# Fitting a nanobody to a DUF1971 protein

The surface in question belongs to a DUF1971 domain-containing protein from Sphingomonadales. It combines a loop and strand near the start of the chain, a short helix with the loop beyond it, and the closing strand.

The target sequence: MSDPAALPASAAPYRKIGPFDATTLPSGLRAEHRLKEDVWGKLELLEGSVDFVWDDGRTANRHRLTTGNIQWVTPTTPHHLEVSAPFRLTIEFWK

The starting nanobody: QVQLQESGGGLVQAGGSLRLSCAASGTKRTILRSGWYRQAPGKEREFVAAITLYGYTRYADSVKGRFTISRDNAKNTVYLQMNSLKPEDTAVYYCAVDIPSVDIIGDDEYWGQGTQVTVSS

This is the structural model for those sequences.
């Protein structure tokens, strides 16, 4: 389970979207985007795999997520998803 | 147009209680999260309490056990019950809500104008 670095102790989940598959995944998630200030995302892979890619210039920026993996997304940090295999995933927002 | 109407502030002696209300109008969209924040003179605005659509509640350490947040979804109203008030609770209290934007992954945040709470020693 990924460690949600800098998630405030006061944060709580307030929105959940999905589950999504390759046909229902919003196209904006496949393009570079970022969350608002103060918002964390919790991406959970329910089935299959996707690649999560940080677009902020860091090294080792690509992560293959598979069933049961959780990827936290920090506020304002550019990222996108790449799809090459079947999957089901959910995204939960914390503030 | 979303509007937040705060009420319930005022002057109270230390040890007393107040109940703040924040009524949201001008939208049929679901309120995902409602929160209370406060700002004392010369200080930055700080988080006080929040409640989510799913019923999760969170409190600042300074108010745990004394303040209780709740909501009435039929009235689109969030409440802050403030018990055992202390002079350091003196501040302008603001409510804020998060509502889904037209973008499936986006939210819009709306703020009230604030209500003064003054706790005298």
């Amino acid at each position: 389970m990924s460690d949600p670095a800098a998630l405030p102790a006061s944060a709580a989940p307030y929105r959940k979207i999905g589950p999504f598959d390759a046909t229902t995944l919003p196209s904006g998630l496949r393009a570079e985007h970022r969350l608002k200030e103060d918002v964390w995302g919790k991406l959970e892979l329910l089935e299959g795999s996707v690649d999560f890619v940080w677009d902020d210039g860091r090294t080792a920026n690509r992560h293959r997520l598979t069933t049961g993996n959780i990827q936290w997304v920090t506020p304002t940090t550019p990222h996108h998803l790449e799809v090459s295999a079947p999957f089901r995933l959910t995204i939960e927002f914390w503030k | 147009q979303v509007q937040l109407q705060e009420s319930g502030g005022g002057l109270v002696q230390a040890g007393g209680s107040l109940r703040l209300s924040c009524a949201a109008s001008g939208t049929k969209r679901t309120i995902l999260r409602s929160g209370w924040y406060r700002q004392a003179p010369g200080k930055e605005r700080e988080f006080v309490a929040a409640i989510t659509l799913y019923g999760y509640t969170r409190y600042a350490d300074s108010v745990k056990g004394r303040f209780t947040i709740s909501r009435d979804n039929a009235k689109n109203t969030v409440y802050l019950q403030m018990n055992s008030l202390k002079p350091e609770d003196t501040a302008v209290y603001y409510c804020a809500v998060d509502i889904p934007s037209v973008d499936i992954i986006g939210d819009d945040e709306y703020w009230g104008q604030g209500t003064q709470v003054t706790v005298s020693s």

All structures and binding outcomes here come from computation, not measurement. Residues are numbered sequentially along each chain, without an antibody numbering scheme. Each step edits the binder and compares the result with the current lead, the best design so far.

## The binder's CDR loops

Q: What is the predicted verdict on Ile105Val: tighter, looser or the same binding?

A: Looser, in the prediction. The edit trims a carbon from a hydrophobic CDR3 side chain. Neither version settles reliably on the target, so contacts cannot explain the drop. The starting design remains the current lead.

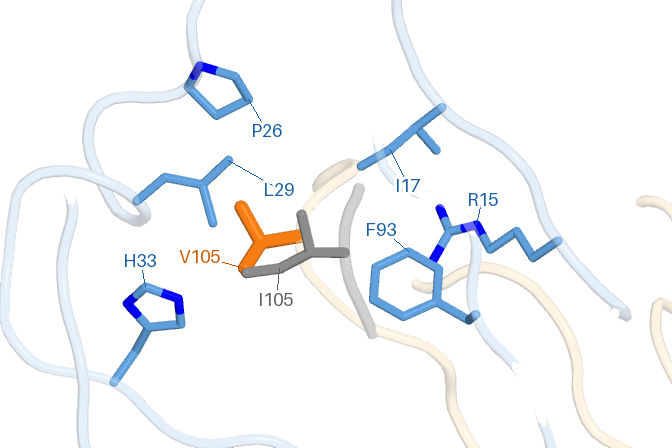
Binder edit Ile105Val near target Ile17, Pro26 and Leu29, with the old side chain gray, the new one orange and target residues blue. In every panel, a dashed line is a polar contact in that particular model; the text goes by what most predictions agree on, which may be fewer bonds.

Q: Is the Tyr56Val variant predicted to outperform the current lead?

A: No; predicted performance is on par. A CDR2 ring becomes a small branched side chain, but placement stays uncertain, leaving no contacts to compare. Tyr56 stays.

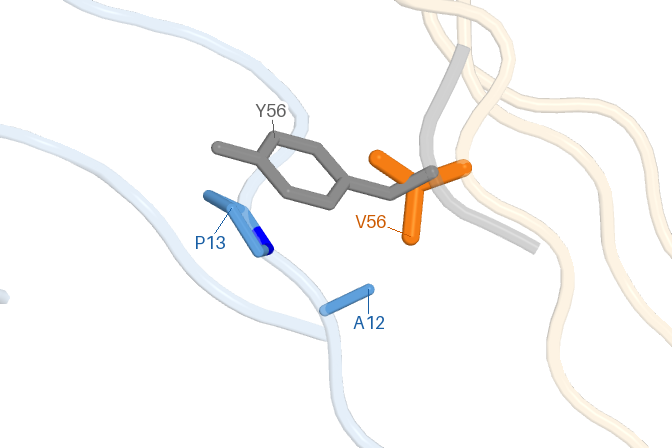
Tyr56Val near target Ala12 and Pro13.

Q: Does Arg58Asn impair predicted binding?

A: No; modelled binding is about the same. Removing this CDR2 positive charge still yields no dependable binding geometry, and the edit is set aside.

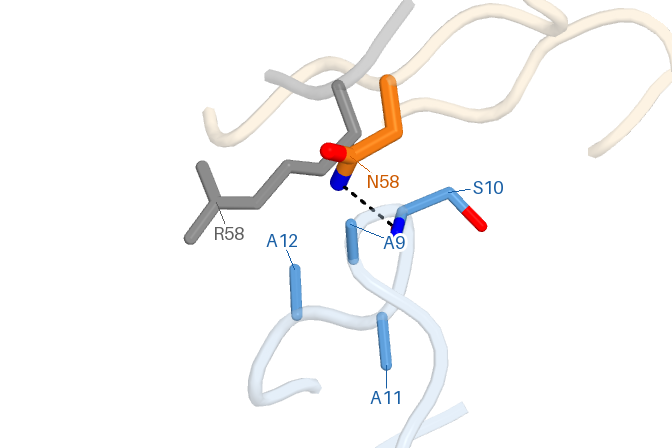
Arg58Asn beside target Ala9 through Ala12.

Q: Does Lys28Thr + Gly106Arg compromise predicted recognition of the target?

A: No, predicted recognition improves greatly, and a defined interface emerges. Thr28 in CDR1 makes no lasting contact, while Arg106 in CDR3 hydrogen-bonds through its backbone to target Arg15. Replacing flexible glycine may steady the loop, though neither edit can be credited alone. This becomes the current lead.

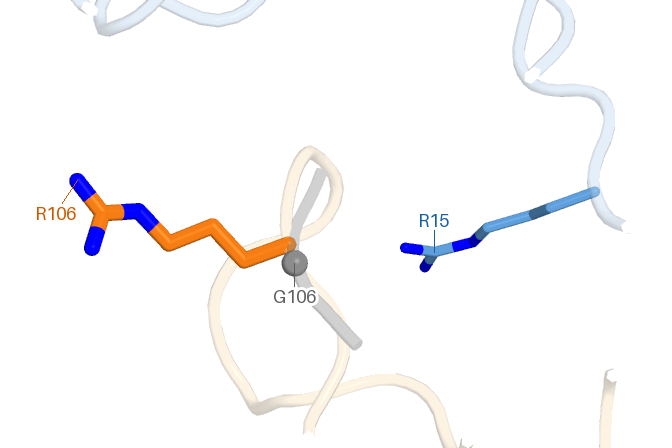
Gly106Arg beside target Arg15.

## Around target Tyr14 and Lys95

Q: Does Asp98Lys make predicted binding tighter, looser or the same?

A: Far looser, by prediction. Asp98 in CDR3 rests against target Lys95 and forms a salt bridge with it. With lysine there, the binder has no reliable placement, plausibly because attraction has become repulsion. Asp98 stays.

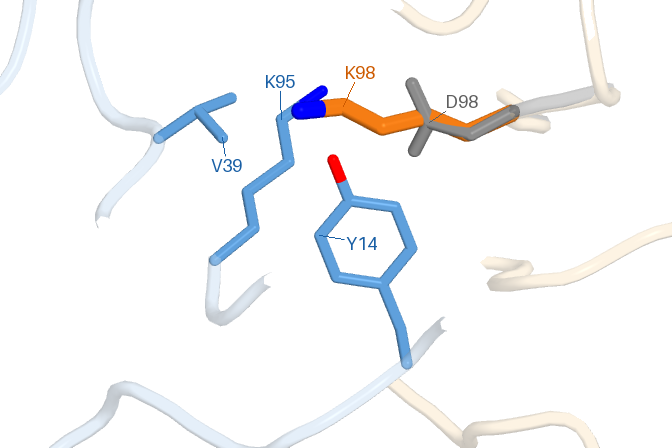
Asp98Lys, laid onto the earlier design's pose, near target Tyr14 and Lys95.

Q: Would Tyr54Gln + Arg106Ser be expected to beat the current lead?

A: No; it is predicted to underperform badly and is dropped. Tyr54 in CDR2 lies across target Pro13, Tyr14 and Arg15 and hydrogen-bonds to the Lys16 backbone, whereas glutamine only grazes Tyr14. Binder Thr52 and Tyr56 also lose their hold on target Pro13.

Ser106 keeps the backbone bond to target Arg15, and binder Asp107 gains a salt bridge there, so the missing ring is the likelier cause.

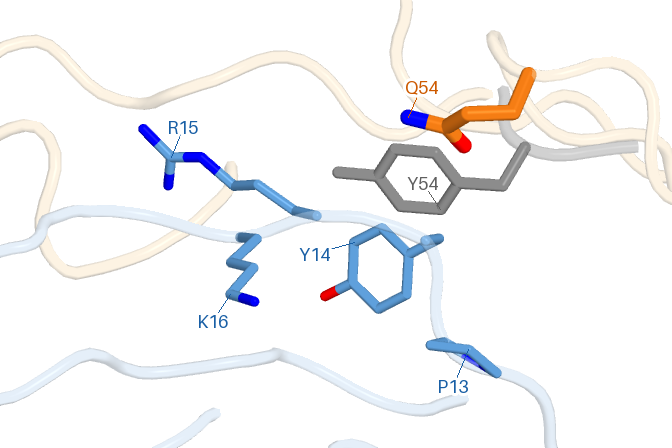
Tyr54Gln beside target Pro13 through Lys16.

Q: Is Thr52Ile + Tyr56Lys + Asp107Asn + Glu109Phe predicted to impair binding?

A: Yes, predicted binding is severely impaired. In CDR2, Thr52 and Tyr56 cover target Ala12 and Pro13, with Thr52 hydrogen-bonding to the Pro13 backbone. In CDR3, Asp107 hydrogen-bonds to target Tyr14, and Glu109 pairs with target Lys95. The variant has no clear docking position. Losing a hydroxyl, a ring and both acids together obscures the cause, and none of it is kept.

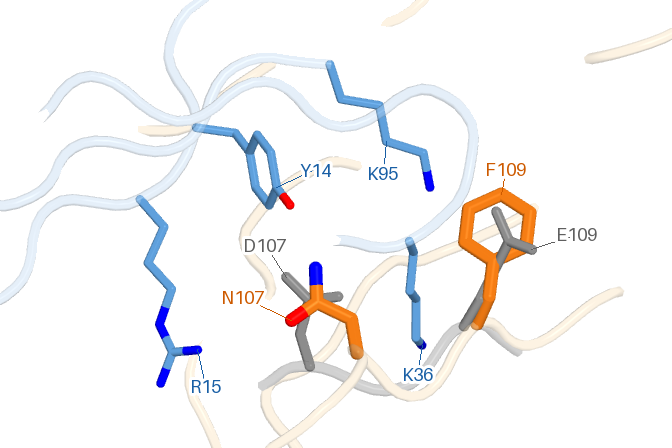
Asp107Asn + Glu109Phe, laid onto the earlier design's pose, near target Tyr14, Arg15, Lys36 and Lys95.

Q: Does Arg33Gln compromise recognition in the model?

A: Yes, predicted recognition suffers greatly. Arg33 in CDR1 presses against target Tyr14 and Lys95, despite sharing the lysine's charge. Glutamine removes that repulsion, yet the placement becomes uncertain. Arginine's long reach and flat end probably contribute more than its charge costs, and it stays.

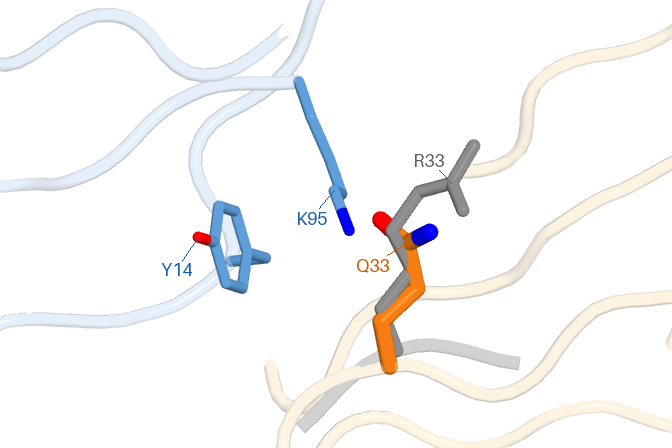
Arg33Gln near target Tyr14 and Lys95.

Q: And the predicted verdict on Tyr54Thr: tighter, looser or the same?

A: Far looser, in the model. Threonine keeps none of the tyrosine's contacts with target Pro13 through Lys16, and binder Thr52 lets go of Pro13. New hydrogen bonds from binder Arg58 to the backbone of target Ala9 and Ser10 do not compensate. This lone edit suggests that the large ring supports its neighbours too. Tyr54 stays.

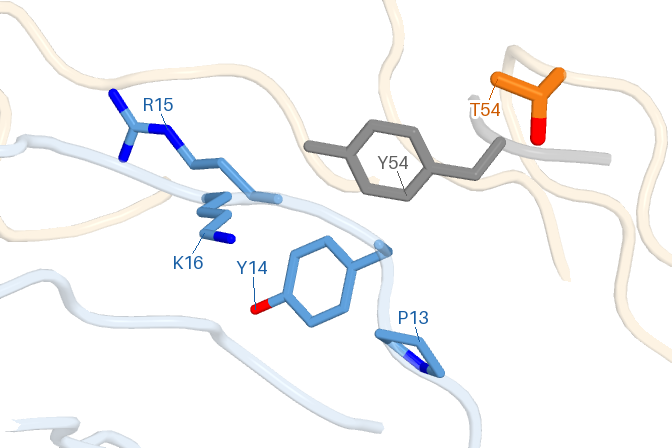
Tyr54Thr beside target Pro13 through Lys16.

## The CDR3 tip and the CDR2 edge

Q: Is it correct to say that Ile105Leu outperforms the current lead in predicted binding?

A: Correct; it is predicted to bind better. Both side chains nestle against target Pro26, Gly28 and Leu29, at the short helix, but binder Ile104 now also reaches target Ile17. Leucine branches farther from the backbone, which may let the loop sit more snugly on this hydrophobic patch. This is the new current lead.

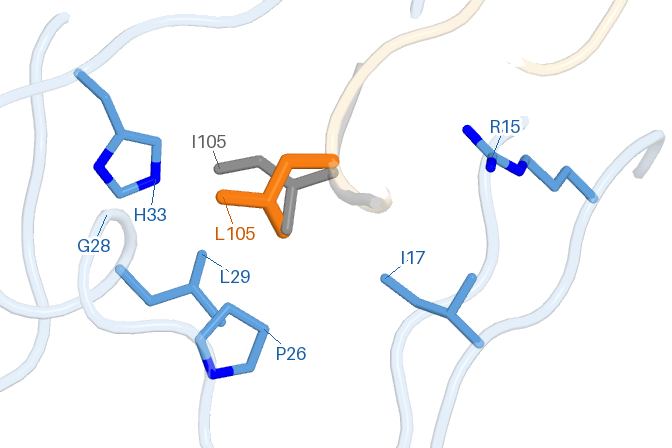
Ile105Leu near target Ile17, Pro26, Gly28 and Leu29.

Q: Does Thr52Arg + Asp103Ser impair modelled binding?

A: Yes, predicted binding is heavily impaired, and no trustworthy arrangement remains. Thr52 fits against target Pro13 and Tyr14 and bonds to the Pro13 backbone, while Asp103 in CDR3 merely brushes target Arg15. Crowding by the long arginine seems the likelier problem, though the edits are not separated. Both are dropped.

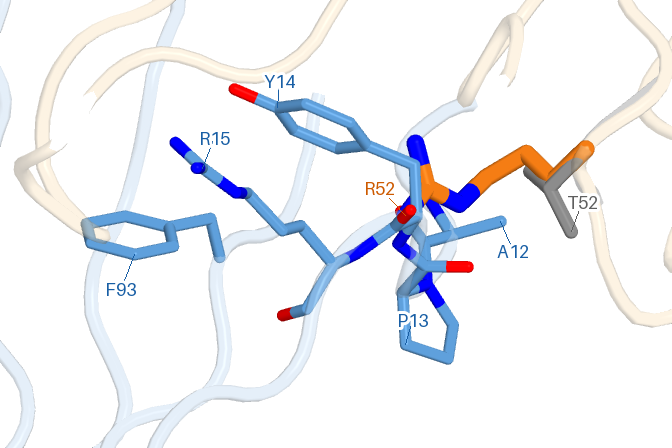
Thr52Arg, laid onto the earlier design's pose, near target Pro13, Tyr14 and Arg15.

Q: Is Thr52Leu + Tyr56Arg + Asp98Gly + Glu109Ile expected to compromise recognition?

A: Yes, predicted recognition is badly compromised, and the binder finds no definite position. The CDR2 edits replace residues touching target Pro13, including the hydrogen-bonding threonine, while the CDR3 edits remove the acids paired with target Lys95. Either loss could matter. The current lead stands.

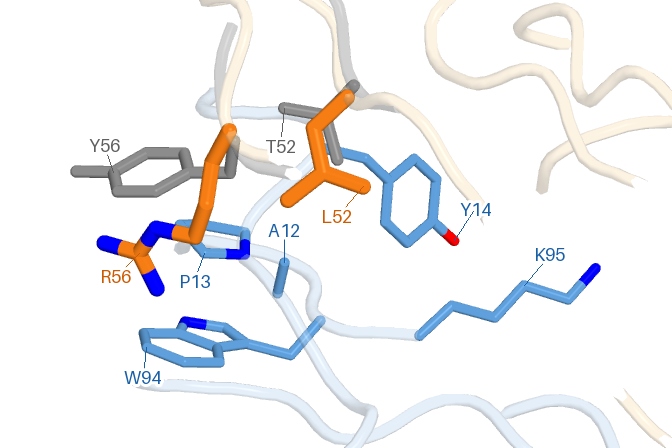
Thr52Leu + Tyr56Arg, laid onto the earlier design's pose, near target Ala12, Pro13 and Tyr14.

Q: With Arg58Lys + Leu105Tyr, is predicted binding tighter, looser or the same?

A: Far looser, as computed. Lys58 still touches target Ser10 but loses arginine's contact with Ala12 and its hydrogen bond to the Ala11 backbone. Tyr105 meets the same target residues as leucine.

Binder Pro100 gains contact with target Arg15, but binder Phe47, Thr52 and Asp98 lose their packing against target Ser10, Pro13 and Lys95, respectively. The bulkier ring may shift the whole binder, though Lys58 could share the blame. Neither is kept.

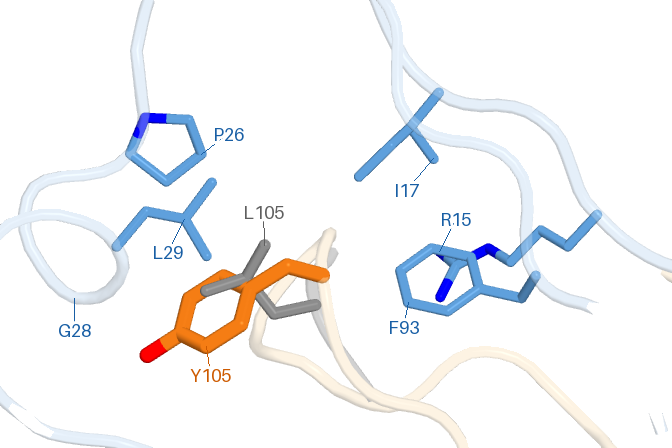
Leu105Tyr near target Pro26, Gly28 and Leu29.

Q: Does the Arg106Tyr variant outperform the current lead in the prediction?

A: No; predicted performance is on par. Tyrosine preserves the backbone hydrogen bond to target Arg15 and adds a bond to the backbone of target Arg34, with no evident benefit. Arginine's charge appears dispensable here, but the current lead is unchanged.

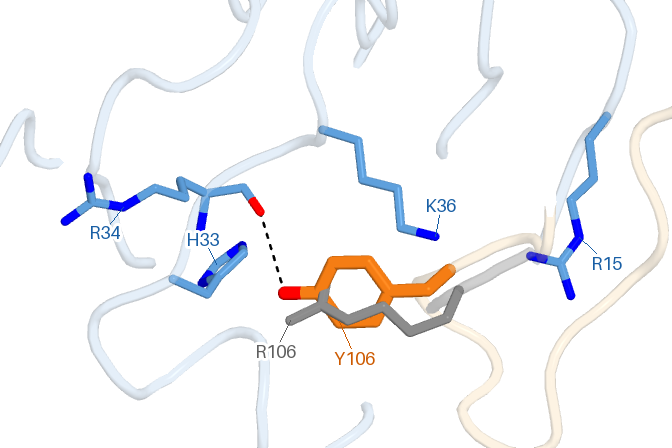
Arg106Tyr near target Arg15 and Arg34.

Q: Is binding expected to be impaired by Leu32Met + Arg58Lys?

A: Yes, predicted binding is weaker, and the pair is dropped. Met32 in CDR1 touches target Tyr14 and Arg15 just as leucine does. Lys58 retains contact with target Ser10 and Ala12 but again misses the Ala11 backbone bond. That loss may explain the decline, which comes despite a new salt bridge from binder Asp107 to target Arg15.

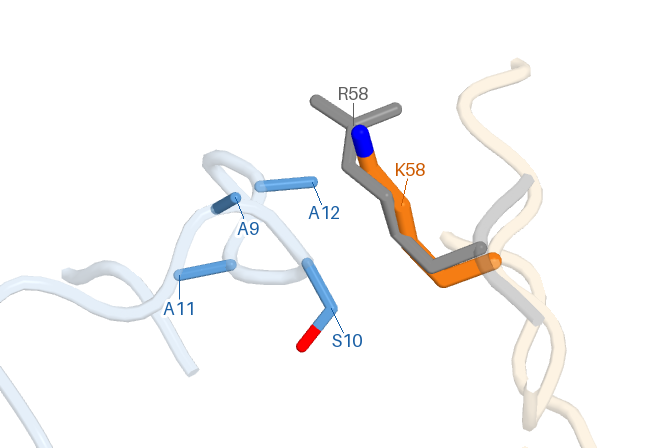
Arg58Lys beside target Ala9 through Ala12.

## CDR2 rings and CDR3 acids

Q: Does Tyr54Phe + Val102Asp + Arg106Tyr + Glu109Asp compromise predicted recognition?

A: No, predicted recognition improves, making this the current lead. Phe54 still covers target Pro13, Tyr14 and Arg15, without tyrosine's bond to Lys16. Position 102 in CDR3 stays free of lasting contacts, and Tyr106 keeps the backbone bond to target Arg15.

The shorter Asp109 switches its salt bridge from target Lys95 to Lys36, and binder Asp107 gains one with target Arg15. A more negative CDR3 may suit this basic surface, but no single edit can claim the gain.

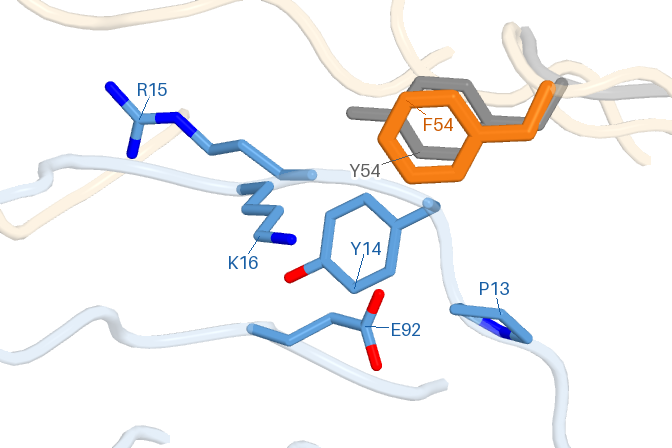
Tyr54Phe beside target Pro13 through Lys16.

Q: What is the modelled verdict on Tyr56Val + Asp98Thr: tighter, looser or the same?

A: About the same, in the prediction. Valine touches target Ala12 and Pro13 as tyrosine does. Thr98 trades the salt bridge with target Lys95 for a hydrogen bond and leans on target Tyr14. Binder Asp109 now pairs with Lys95, and binder Arg33 no longer holds its charge close to that lysine, which may offset the loss. The current lead stays.

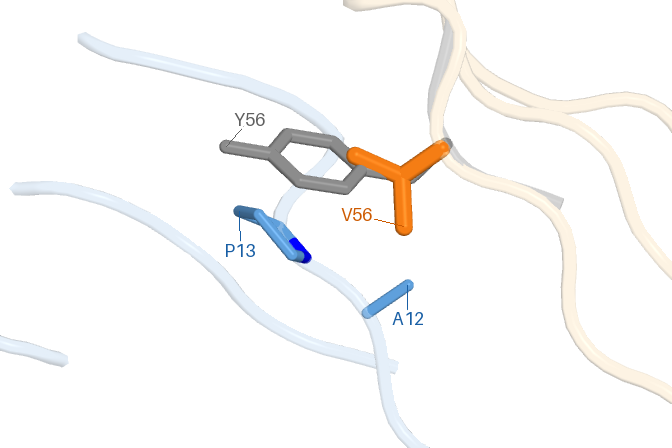
Tyr56Val beside target Ala12 and Pro13.

Q: Is Asp98Thr + Ile99Leu predicted to outperform the current lead?

A: No; predicted performance is on par, so neither edit is adopted. Position 99 in CDR3 has no persistent contact with either side chain. Thr98 again touches target Tyr14 and hydrogen-bonds to Lys95, while binder Asp109 supplies the salt bridge. Position 98 apparently can go without a charge when another acid steps in.

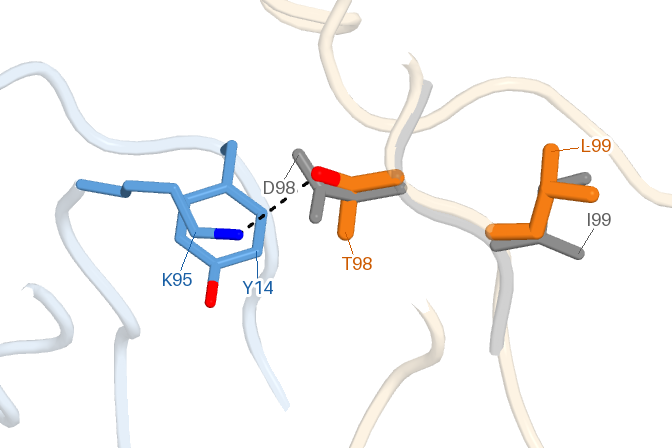
Asp98Thr + Ile99Leu near target Tyr14 and Lys95.

Q: Does Phe54Leu + Tyr56Asn + Asp107Glu + Asp108Gly impair predicted binding?

A: Yes, predicted binding is greatly impaired, and the variant is dropped. Leu54 and Glu107 keep their predecessors' partners. Asn56 loses target Ala12, Gly108 gives up a faint touch on target Lys36, and binder Asp109 loses its salt bridge to that lysine. These changes hardly explain so large a fall; a less complete fit without the rings, or a floppier CDR3, may contribute.

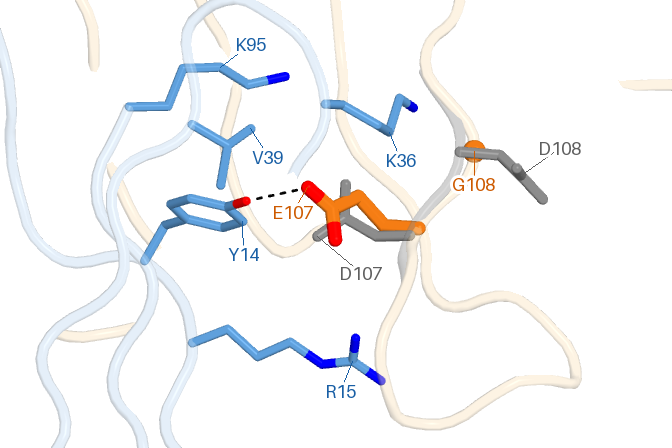
Asp107Glu + Asp108Gly near target Tyr14, Arg15, Lys36 and Lys95.

## What the target asks of a binder

The best design overall carries Lys28Thr + Tyr54Phe + Val102Asp + Ile105Leu + Gly106Tyr + Glu109Asp. It is predicted to bind far better than the start, with a confidently modelled interface.

Its sequence: QVQLQESGGGLVQAGGSLRLSCAASGTTRTILRSGWYRQAPGKEREFVAAITLFGYTRYADSVKGRFTISRDNAKNTVYLQMNSLKPEDTAVYYCAVDIPSDDILYDDDYWGQGTQVTVSS

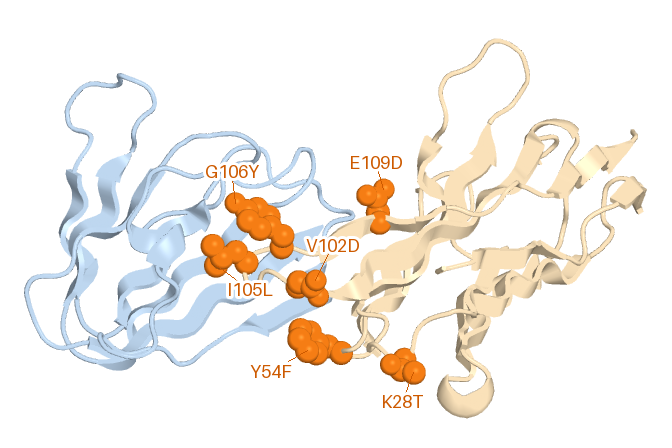
The whole final complex, with the target pale blue, the binder pale orange and side chains that differ from the start as orange spheres.

The predictions favor close coverage of target Pro13, Tyr14 and Arg15. On the binder, that means an aromatic ring at 54, with no need for a hydroxyl, supported by Leu32, Arg33 and a small hydrogen-bonding Thr52. Position 56 accepts tyrosine or valine. Arg58 and framework Phe47 hold the edge around target Ser10.

In CDR3, the predictions favor hydrophobic Ile104 and Leu105 on the patch from target Ile17 to Leu29. Position 106 bonds through its backbone and accepts arginine or tyrosine. Acids at 107 and 109 meet target Arg15 and Lys36, while aspartate or threonine at 98 engages target Lys95.

The clearest things to avoid, by prediction, are lysine at 98, glutamine at 33 and threonine at 54. Larger residues at 52, lysine at 58, tyrosine at 105 and the removal of several CDR3 acids at once are also disfavored, though that evidence comes only from combined edits.